Substitutions in a nanobody designed against phosphomannomutase

The target, a phosphomannomutase from an Anaerolineae bacterium (possibly just one domain of it): MWVEINEYSINVNKINALSAYSKYGDYQHNRDKLCYYIYVLLDGGRLDIEFETEEQCKTEIGRIKAEVSKALG

The starting binder, a nanobody of 123 residues: QVQLQESGGGLVQPGGSLRLSCAASGDIIAIQPAGWYRQAPGHQRELVAVKRGPFTTDYTESVKGRFTISRDNARKMVYLQMNSLKPEDTAVYYCNAELLVESGGRFSNENYWGQGTQVTVSS

The site centers on target strand residues Y8, R46, L47, D48 and E50, with helix residue K14 and loops containing N6, E7, Y27 to N30, L42 to G45, F51 and E52. The nanobody's CDR1 starts out against target Y8 and D48, CDR2 against Y27, H29 and E50 to E52, and CDR3 against K14 and L42 to L47. Its framework also reaches target E7, Y8 and H29.

All structures and outcomes here are computed by modelling and comparing interfaces, with nothing measured. Numbering is sequential along each chain rather than by an antibody scheme. Substitutions are always in the binder, and each variant is built on the best design so far.

1. E98D shortens a CDR3 glutamate that has no steady contact with the target. Predicted affinity is similar to that of the starting design, which stays in place. D98 makes no steady contact either, so trading one acid for another probably changes little that the target encounters.

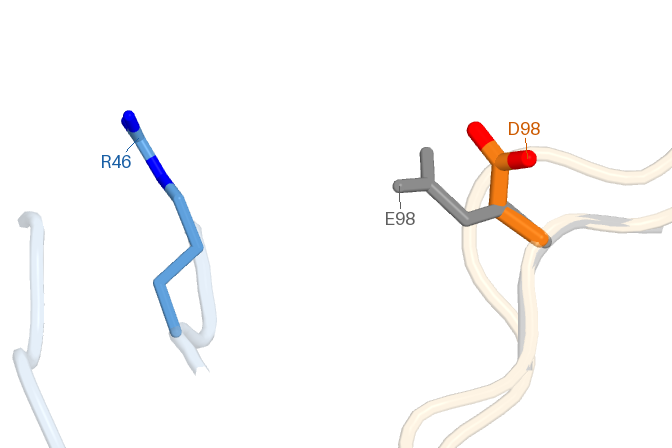
E98D near target R46, with the old side chain in gray, the new one in orange and the target in blue. Only one of the repeated predictions is pictured each time, with dashes for its possible hydrogen bonds; the text follows the consensus of the predictions, so the two can differ.

2. R52A and P54L come together in CDR2, where R52 only grazes target D26, Y27 and Y37, and P54 only grazes target E50. The prediction is an improvement, and both substitutions are carried forward. A52 and binder T56 now rest against target Y27, while L54 makes a backbone hydrogen bond to target E50. Removing the long arginine may let the loop settle closer, and leucine has the backbone NH that proline lacks, but neither substitution can be credited alone.

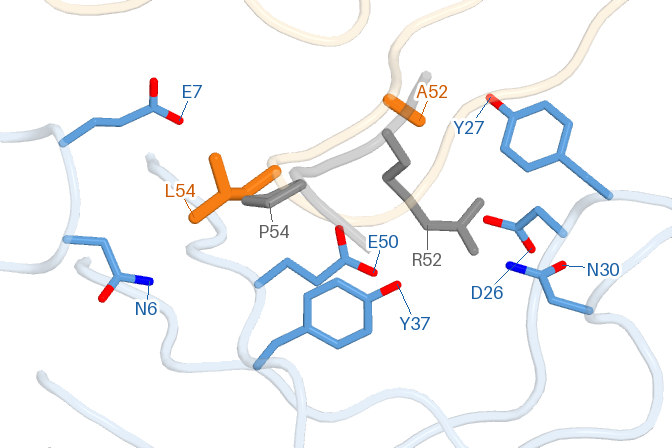
R52A and P54L, with target residues including Y27, Y37 and E50.

3. F107W enlarges a CDR3 ring that lies against target K14, L42 and D43 and shares a backbone hydrogen bond with D43. The modelled binder falls far short of the best design so far. W107 keeps that bond and the K14 and L42 contacts, but no longer packs against D43. Binder Q32 also loses a hydrogen bond to target Y8, and binder L100 comes off target L42. The larger indole may displace the surrounding interface.

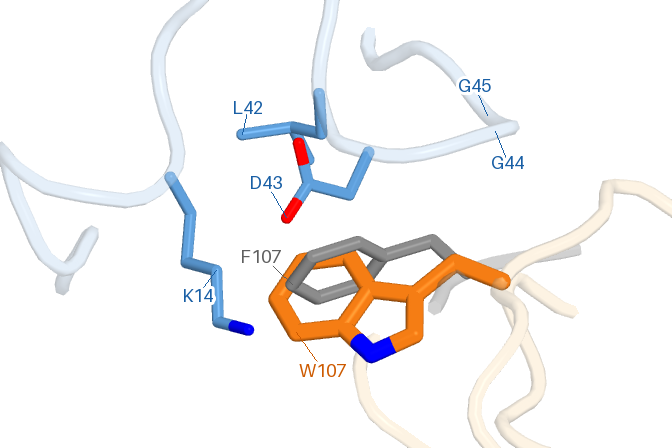
F107W beside target K14 and L42 to G45.

4. L54F puts an aromatic ring on the residue whose backbone bonds to target E50. Expected affinity is much lower, so leucine stays. The variant has no reliably modelled position on the target, leaving no new contacts to read. One possibility is that the ring is too bulky for this part of the loop.

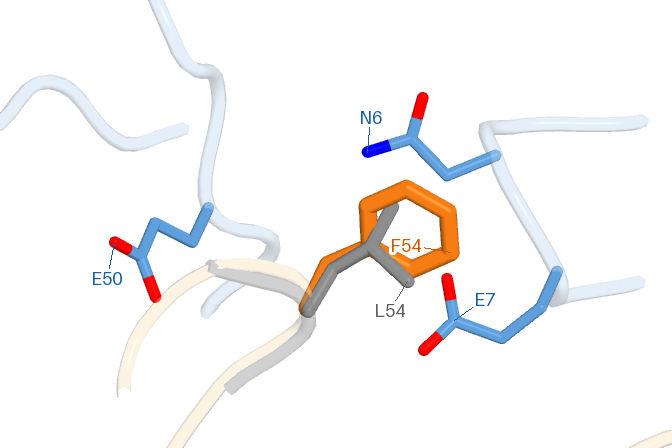
L54F with target N6, E7 and E50.

5. T57E adds a negative charge at a CDR2 position that only brushes target H29. This is a predicted improvement, and it joins the best design so far. E57 still just brushes H29. The gains are elsewhere: a backbone hydrogen bond from binder I31 to target Y8, and a hydrogen bond from binder N73 to target E7. The effect may be indirect, since the glutamate's own contacts don't explain it.

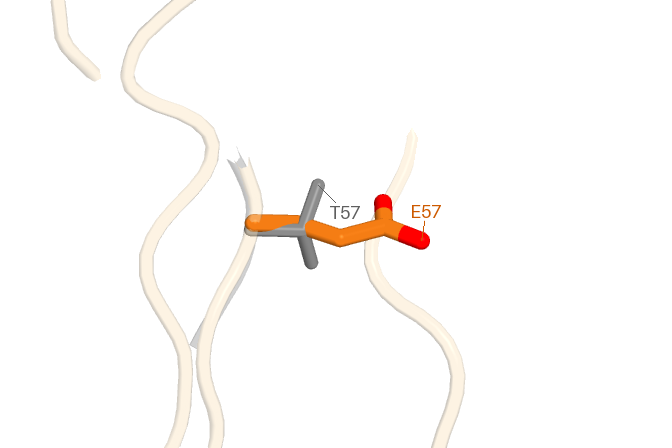
T57E, with no target residue close enough to be drawn.

6. L54R replaces a leucine that now sits against target N6 as well as bonding to target E50. The binder is predicted to underperform the best design so far by a wide margin. R54 keeps the backbone bond but gives up N6. Binder N73 gains a hydrogen bond to target Y8, while binder I31 loses its own and binder R71 loses its salt bridge to target E7. Like phenylalanine, arginine may be too large here, even with acidic target residues nearby.

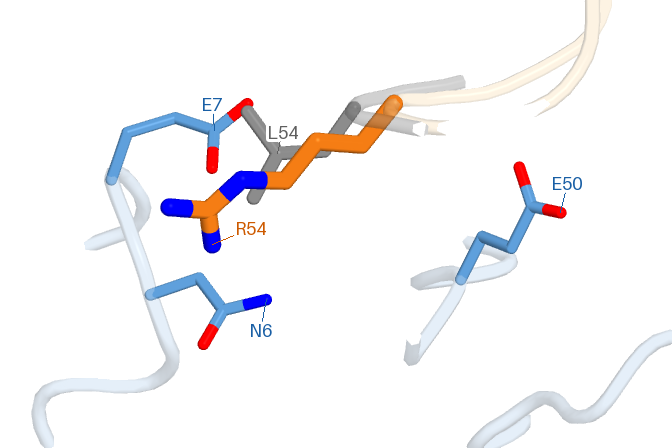
L54R alongside target N6, E7 and E50.

7. V50I and T56Y enlarge two CDR2 residues that both touch target Y27, with T56 also hydrogen bonding to target E50 through backbone and side chain. Predicted affinity drops sharply, and neither is kept. I50 stays on Y27. Y56 leaves it, lies against target C35 and E50, and trades the side-chain bond to E50 for one to the target F51 backbone. Binder G53 gains a backbone bond to E50, but binder I31, Q32 and N73 lose contacts with target Y8, L47 and E7, respectively. The interface appears to shift, though this pair alone can't show which substitution is responsible.

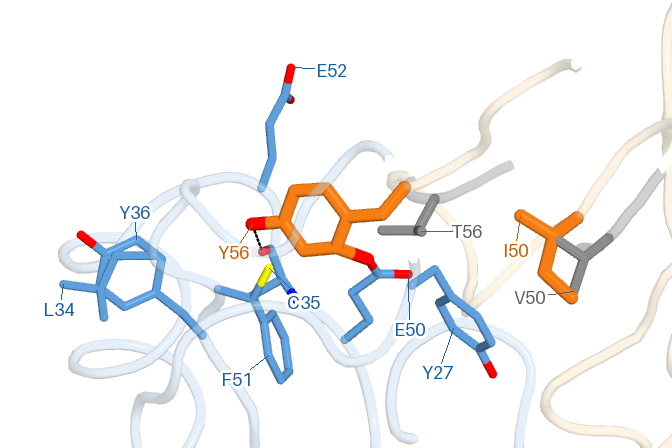
T56Y and V50I, with target residues including Y27, C35, E50 and F51.

8. A30N and F55H make two nonpolar positions more polar. A30 in CDR1 touches target Y8, while F55 in CDR2 covers target E50, F51 and E52 and makes a backbone bond to E50. The computed result is a major setback, with no dependable model of the complex. Either substitution could weaken a nonpolar contact, and their effects can't be separated.

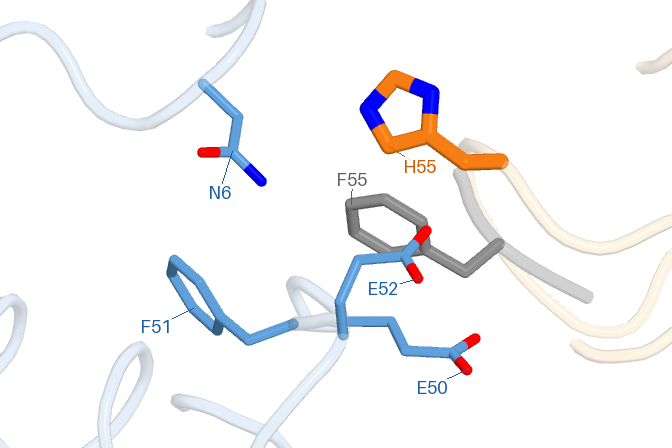
F55H with target N6 and E50 to E52.

9. F55L keeps position 55 hydrophobic but removes the ring lying across target E50 to E52. In the prediction, the binder does far worse than the best design so far. L55 touches the same residues and keeps the backbone bond, yet binder I31 loses its bond to target Y8 and binder L54 leaves target N6. The broad, flat phenyl ring may hold the loop in a way that leucine cannot.

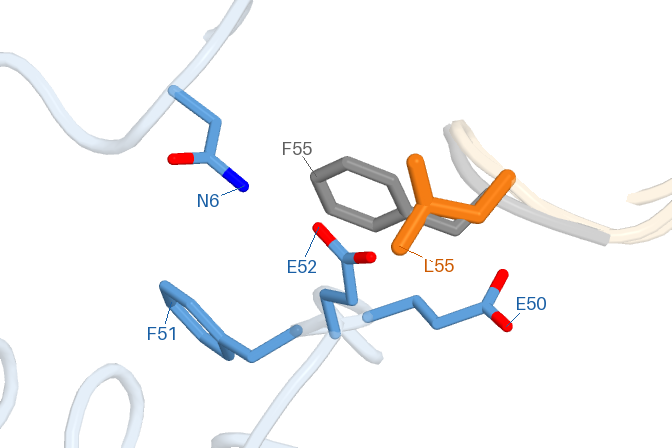
F55L beside target N6, E50, F51 and E52.

10. T56R swaps the threonine that touches target Y27 and hydrogen bonds to target E50 for a long, positive side chain. Modelled affinity is far lower, and the binder can't be placed with confidence. A salt bridge to E50 looks plausible on paper, but arginine probably can't reproduce the close fit of a short side chain bearing a hydroxyl.

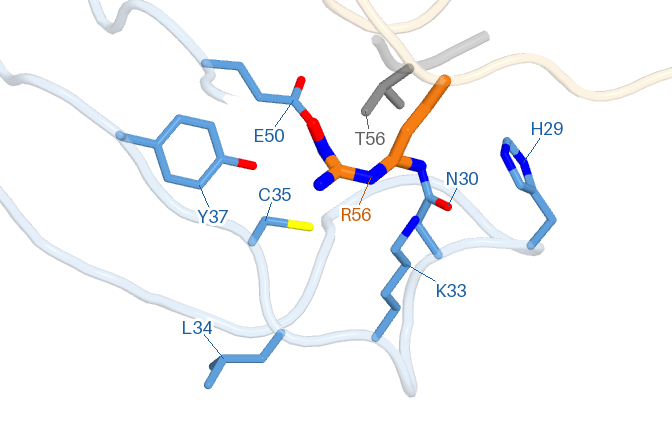
T56R among target residues including H29, N30, K33 and E50.

11. L100V trims a CDR3 leucine that rests against target L42, G45 and L47. The predicted effect is an improvement, so valine is carried forward. V100 makes only glancing contact with target L42, R46 and L47. Less contact doesn't explain a gain, although a smaller residue might leave the rest of CDR3 more room to settle.

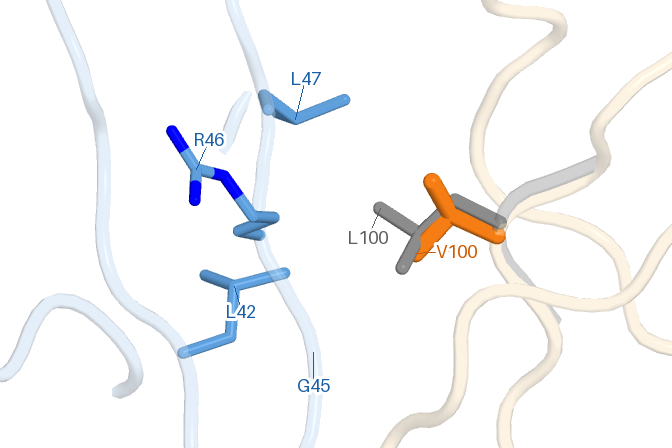
L100V with target L42, G45, R46 and L47.

12. L54P restores the original proline, and D58G removes a CDR2 side chain. L54 touches target N6 and bonds to E50, while D58 lies against target Y27 and H29 and hydrogen bonds to the Q28 backbone. The binder is expected to fare much worse than the best design so far. P54 touches E50 without the backbone bond, and G58 hardly reaches H29. Binder V100 gains contact with target L47 and binder G105 a backbone bond to target K14, but binder I31 loses its bond to target Y8. Both substitutions remove CDR2 contacts, so either could be costly.

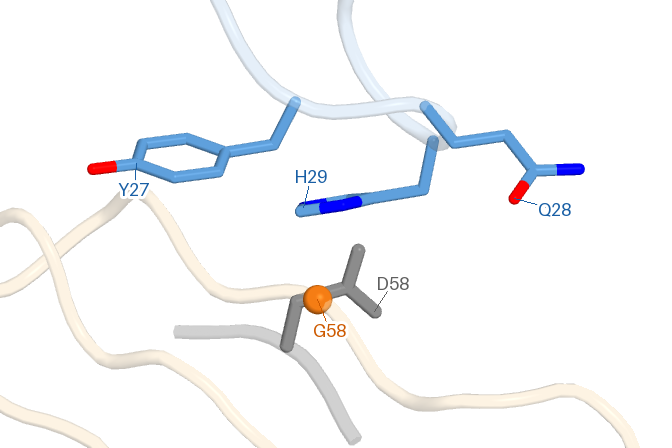
D58G next to target Y27, Q28 and H29.

13. T56P puts proline at the position that touches target Y27 and bonds to target E50 through backbone and side chain. Predicted affinity is much lower, and no trustworthy binding arrangement emerges. Proline has neither a hydroxyl nor a backbone NH, and it restricts the loop's shape, so it probably can't preserve threonine's hold on E50.

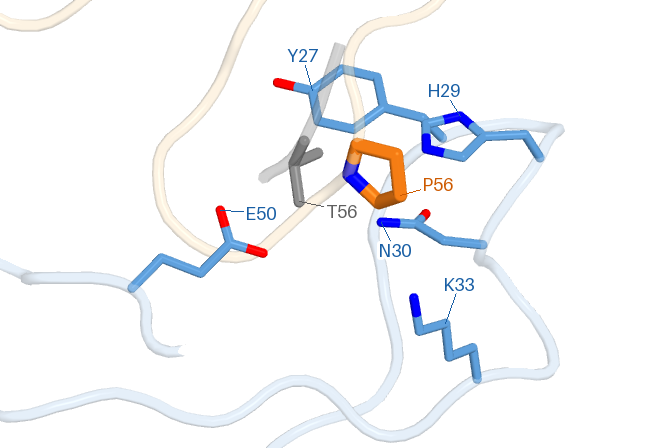
T56P laid onto the earlier design's pose, with target residues including Y27, H29 and E50.

14. D58V and F107H change separate loops. D58 contacts target Y27, Q28 and H29, while F107 lies against target K14, L42 and D43 and now has backbone bonds to both D43 and G45. The prediction is a large setback, with the binder's placement left uncertain. Valine can't make aspartate's side-chain hydrogen bond, and histidine is a smaller, more polar partner for L42. Either or both may matter.

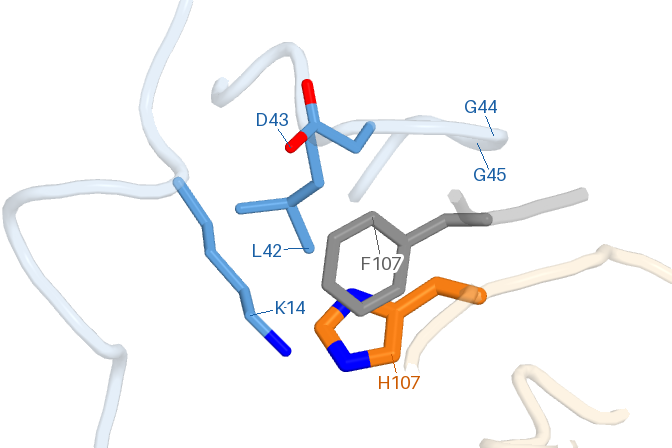
F107H with target K14 and L42 to G45.

15. V50L lengthens a hydrophobic side chain that touches target Y27. The modelled binder performs about like the best design so far, which keeps valine. L50 still meets Y27, although binder D58 loses its bond to the target Q28 backbone. The tyrosine seems to accept either aliphatic partner.

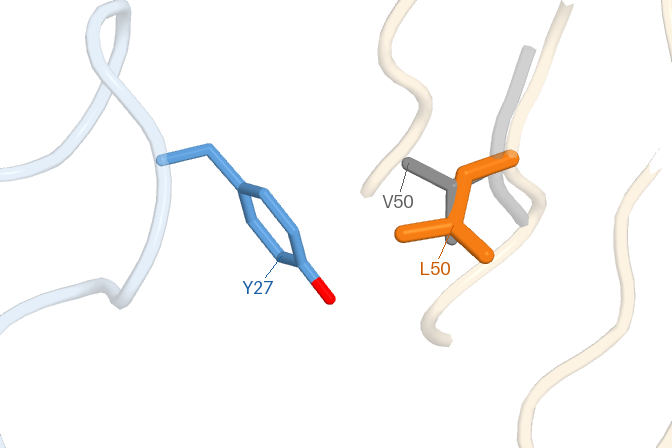
V50L against target Y27.

16. G53L adds a side chain to a CDR2 glycine that only skims target E7 and E50. Expected affinity falls steeply, and the model finds no convincing way to seat the binder. Glycine may be needed because space is tight, or because the loop takes a backbone shape that other residues disfavor.

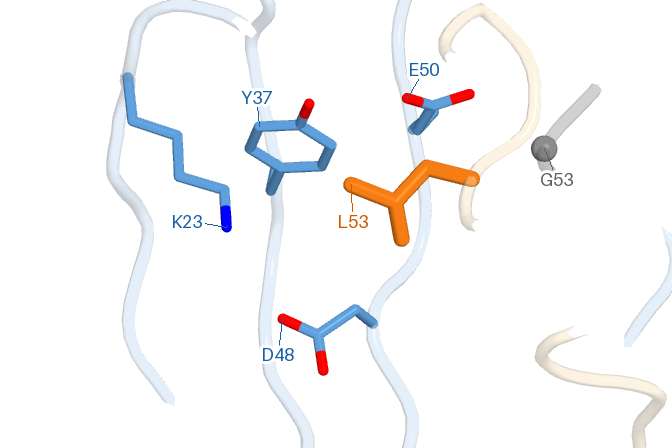
G53L with target K23, Y37, D48 and E50.

17. F55K and F107T remove both the ring on target E50 to E52 and the ring on target K14, L42 and D43. Together they are a severe predicted setback, and the complex is too uncertain to read contacts from. Neither lysine nor threonine offers a flat nonpolar face, which is a likely problem, though the loss can't be divided between them.

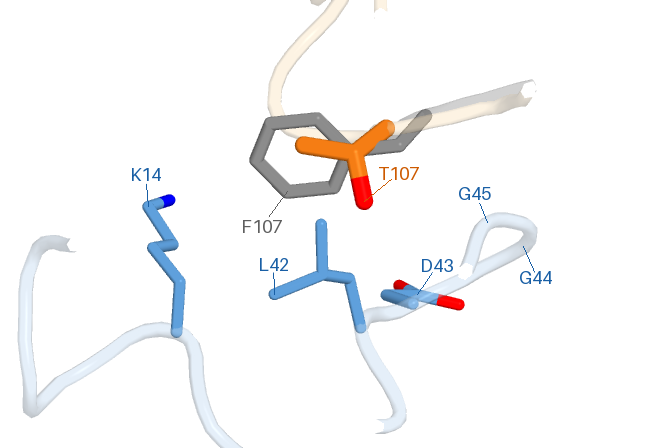
F107T laid onto the earlier design's pose, beside target K14 and L42 to G45.

18. T56Y, this time alone, replaces the threonine that touches target Y27 and bonds to target E50. The binder is predicted to trail the best design so far badly. Y56 keeps the backbone bond but loses the side-chain bond and the Y27 contact, lying against target H29 and N30 instead. Binder D58 also loses its bond to target Q28. Tyrosine's hydroxyl probably sits too far out to stand in for threonine's, and this substitution could account for variant 7 without V50I.

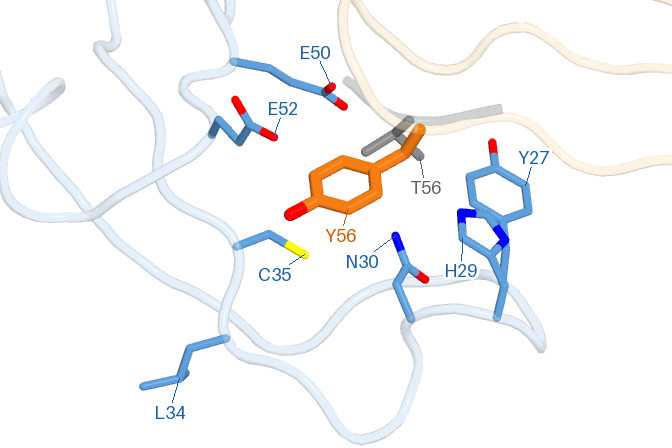
T56Y with target residues including Y27, H29, N30 and E50.

19. I29L moves the branch point of a CDR1 side chain that has only slight contact with target L42. Predicted affinity is far lower, with no reliable model of the bound state. So light a contact doesn't explain the loss, though isoleucine might help shape CDR1 itself.

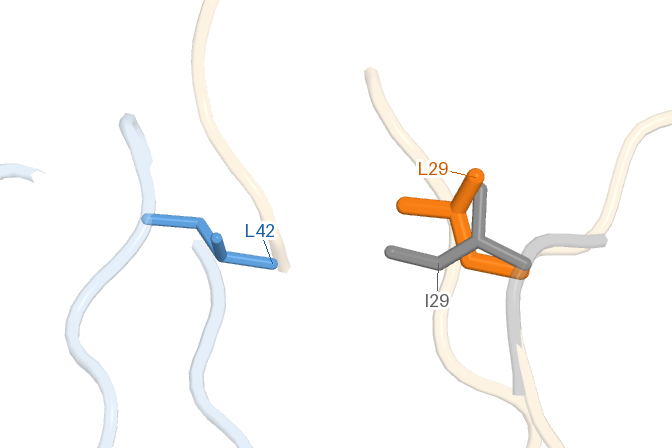
I29L laid onto the earlier design's pose, near target L42.

The best design overall is variant 11, which carries R52A, P54L, T57E and L100V. It is predicted to be far better than the start, with a confidently modelled interface.

Its sequence: QVQLQESGGGLVQPGGSLRLSCAASGDIIAIQPAGWYRQAPGHQRELVAVKAGLFTEDYTESVKGRFTISRDNARKMVYLQMNSLKPEDTAVYYCNAELVVESGGRFSNENYWGQGTQVTVSS

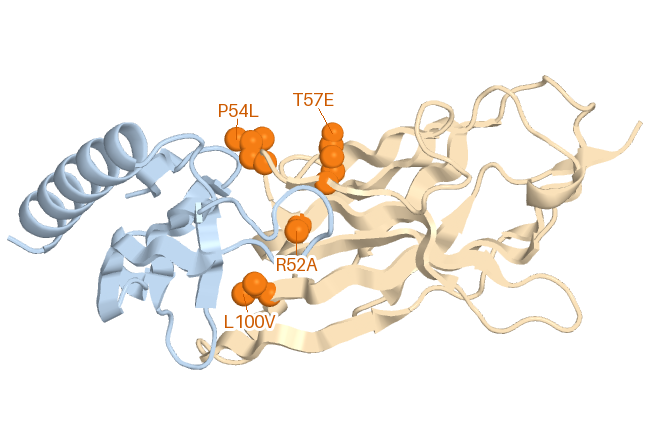
The whole final complex, with the target in pale blue, the binder in pale orange and the side chains that differ from the start as orange spheres.

For this target, the predictions favor a close-fitting CDR2 along target E50, with backbone hydrogen bonds from binder positions 54 to 56. That means glycine at 53, a medium aliphatic residue such as leucine at 54, phenylalanine at 55, and threonine at 56, whose hydroxyl also bonds to E50. Target Y27 suits modest nonpolar partners: valine or leucine at binder 50, and alanine at 52, which was tested only with P54L. Binder D58 holds the target Y27 to H29 loop, though it was never changed alone. Glutamate is favored at 57, and in the final model its backbone bonds to target H29.

In CDR3, the predictions favor phenylalanine at 107 against target K14, L42 and D43, and the smaller valine at 100. Binder R106 pairs with target D43, N109 with R46 and R71 with E7, while I31, Q32 and N73 meet target Y8. Those binder residues were never varied, so their importance is inferred from the models.

The predictions argue against bulk at binder 53, 54, 56 or 107, proline at 56, leucine at 29 or 55, and arginine at 54 or 56 despite the nearby target glutamates. Light contact is also no guarantee that a position is free to change, as G53 and I29 show.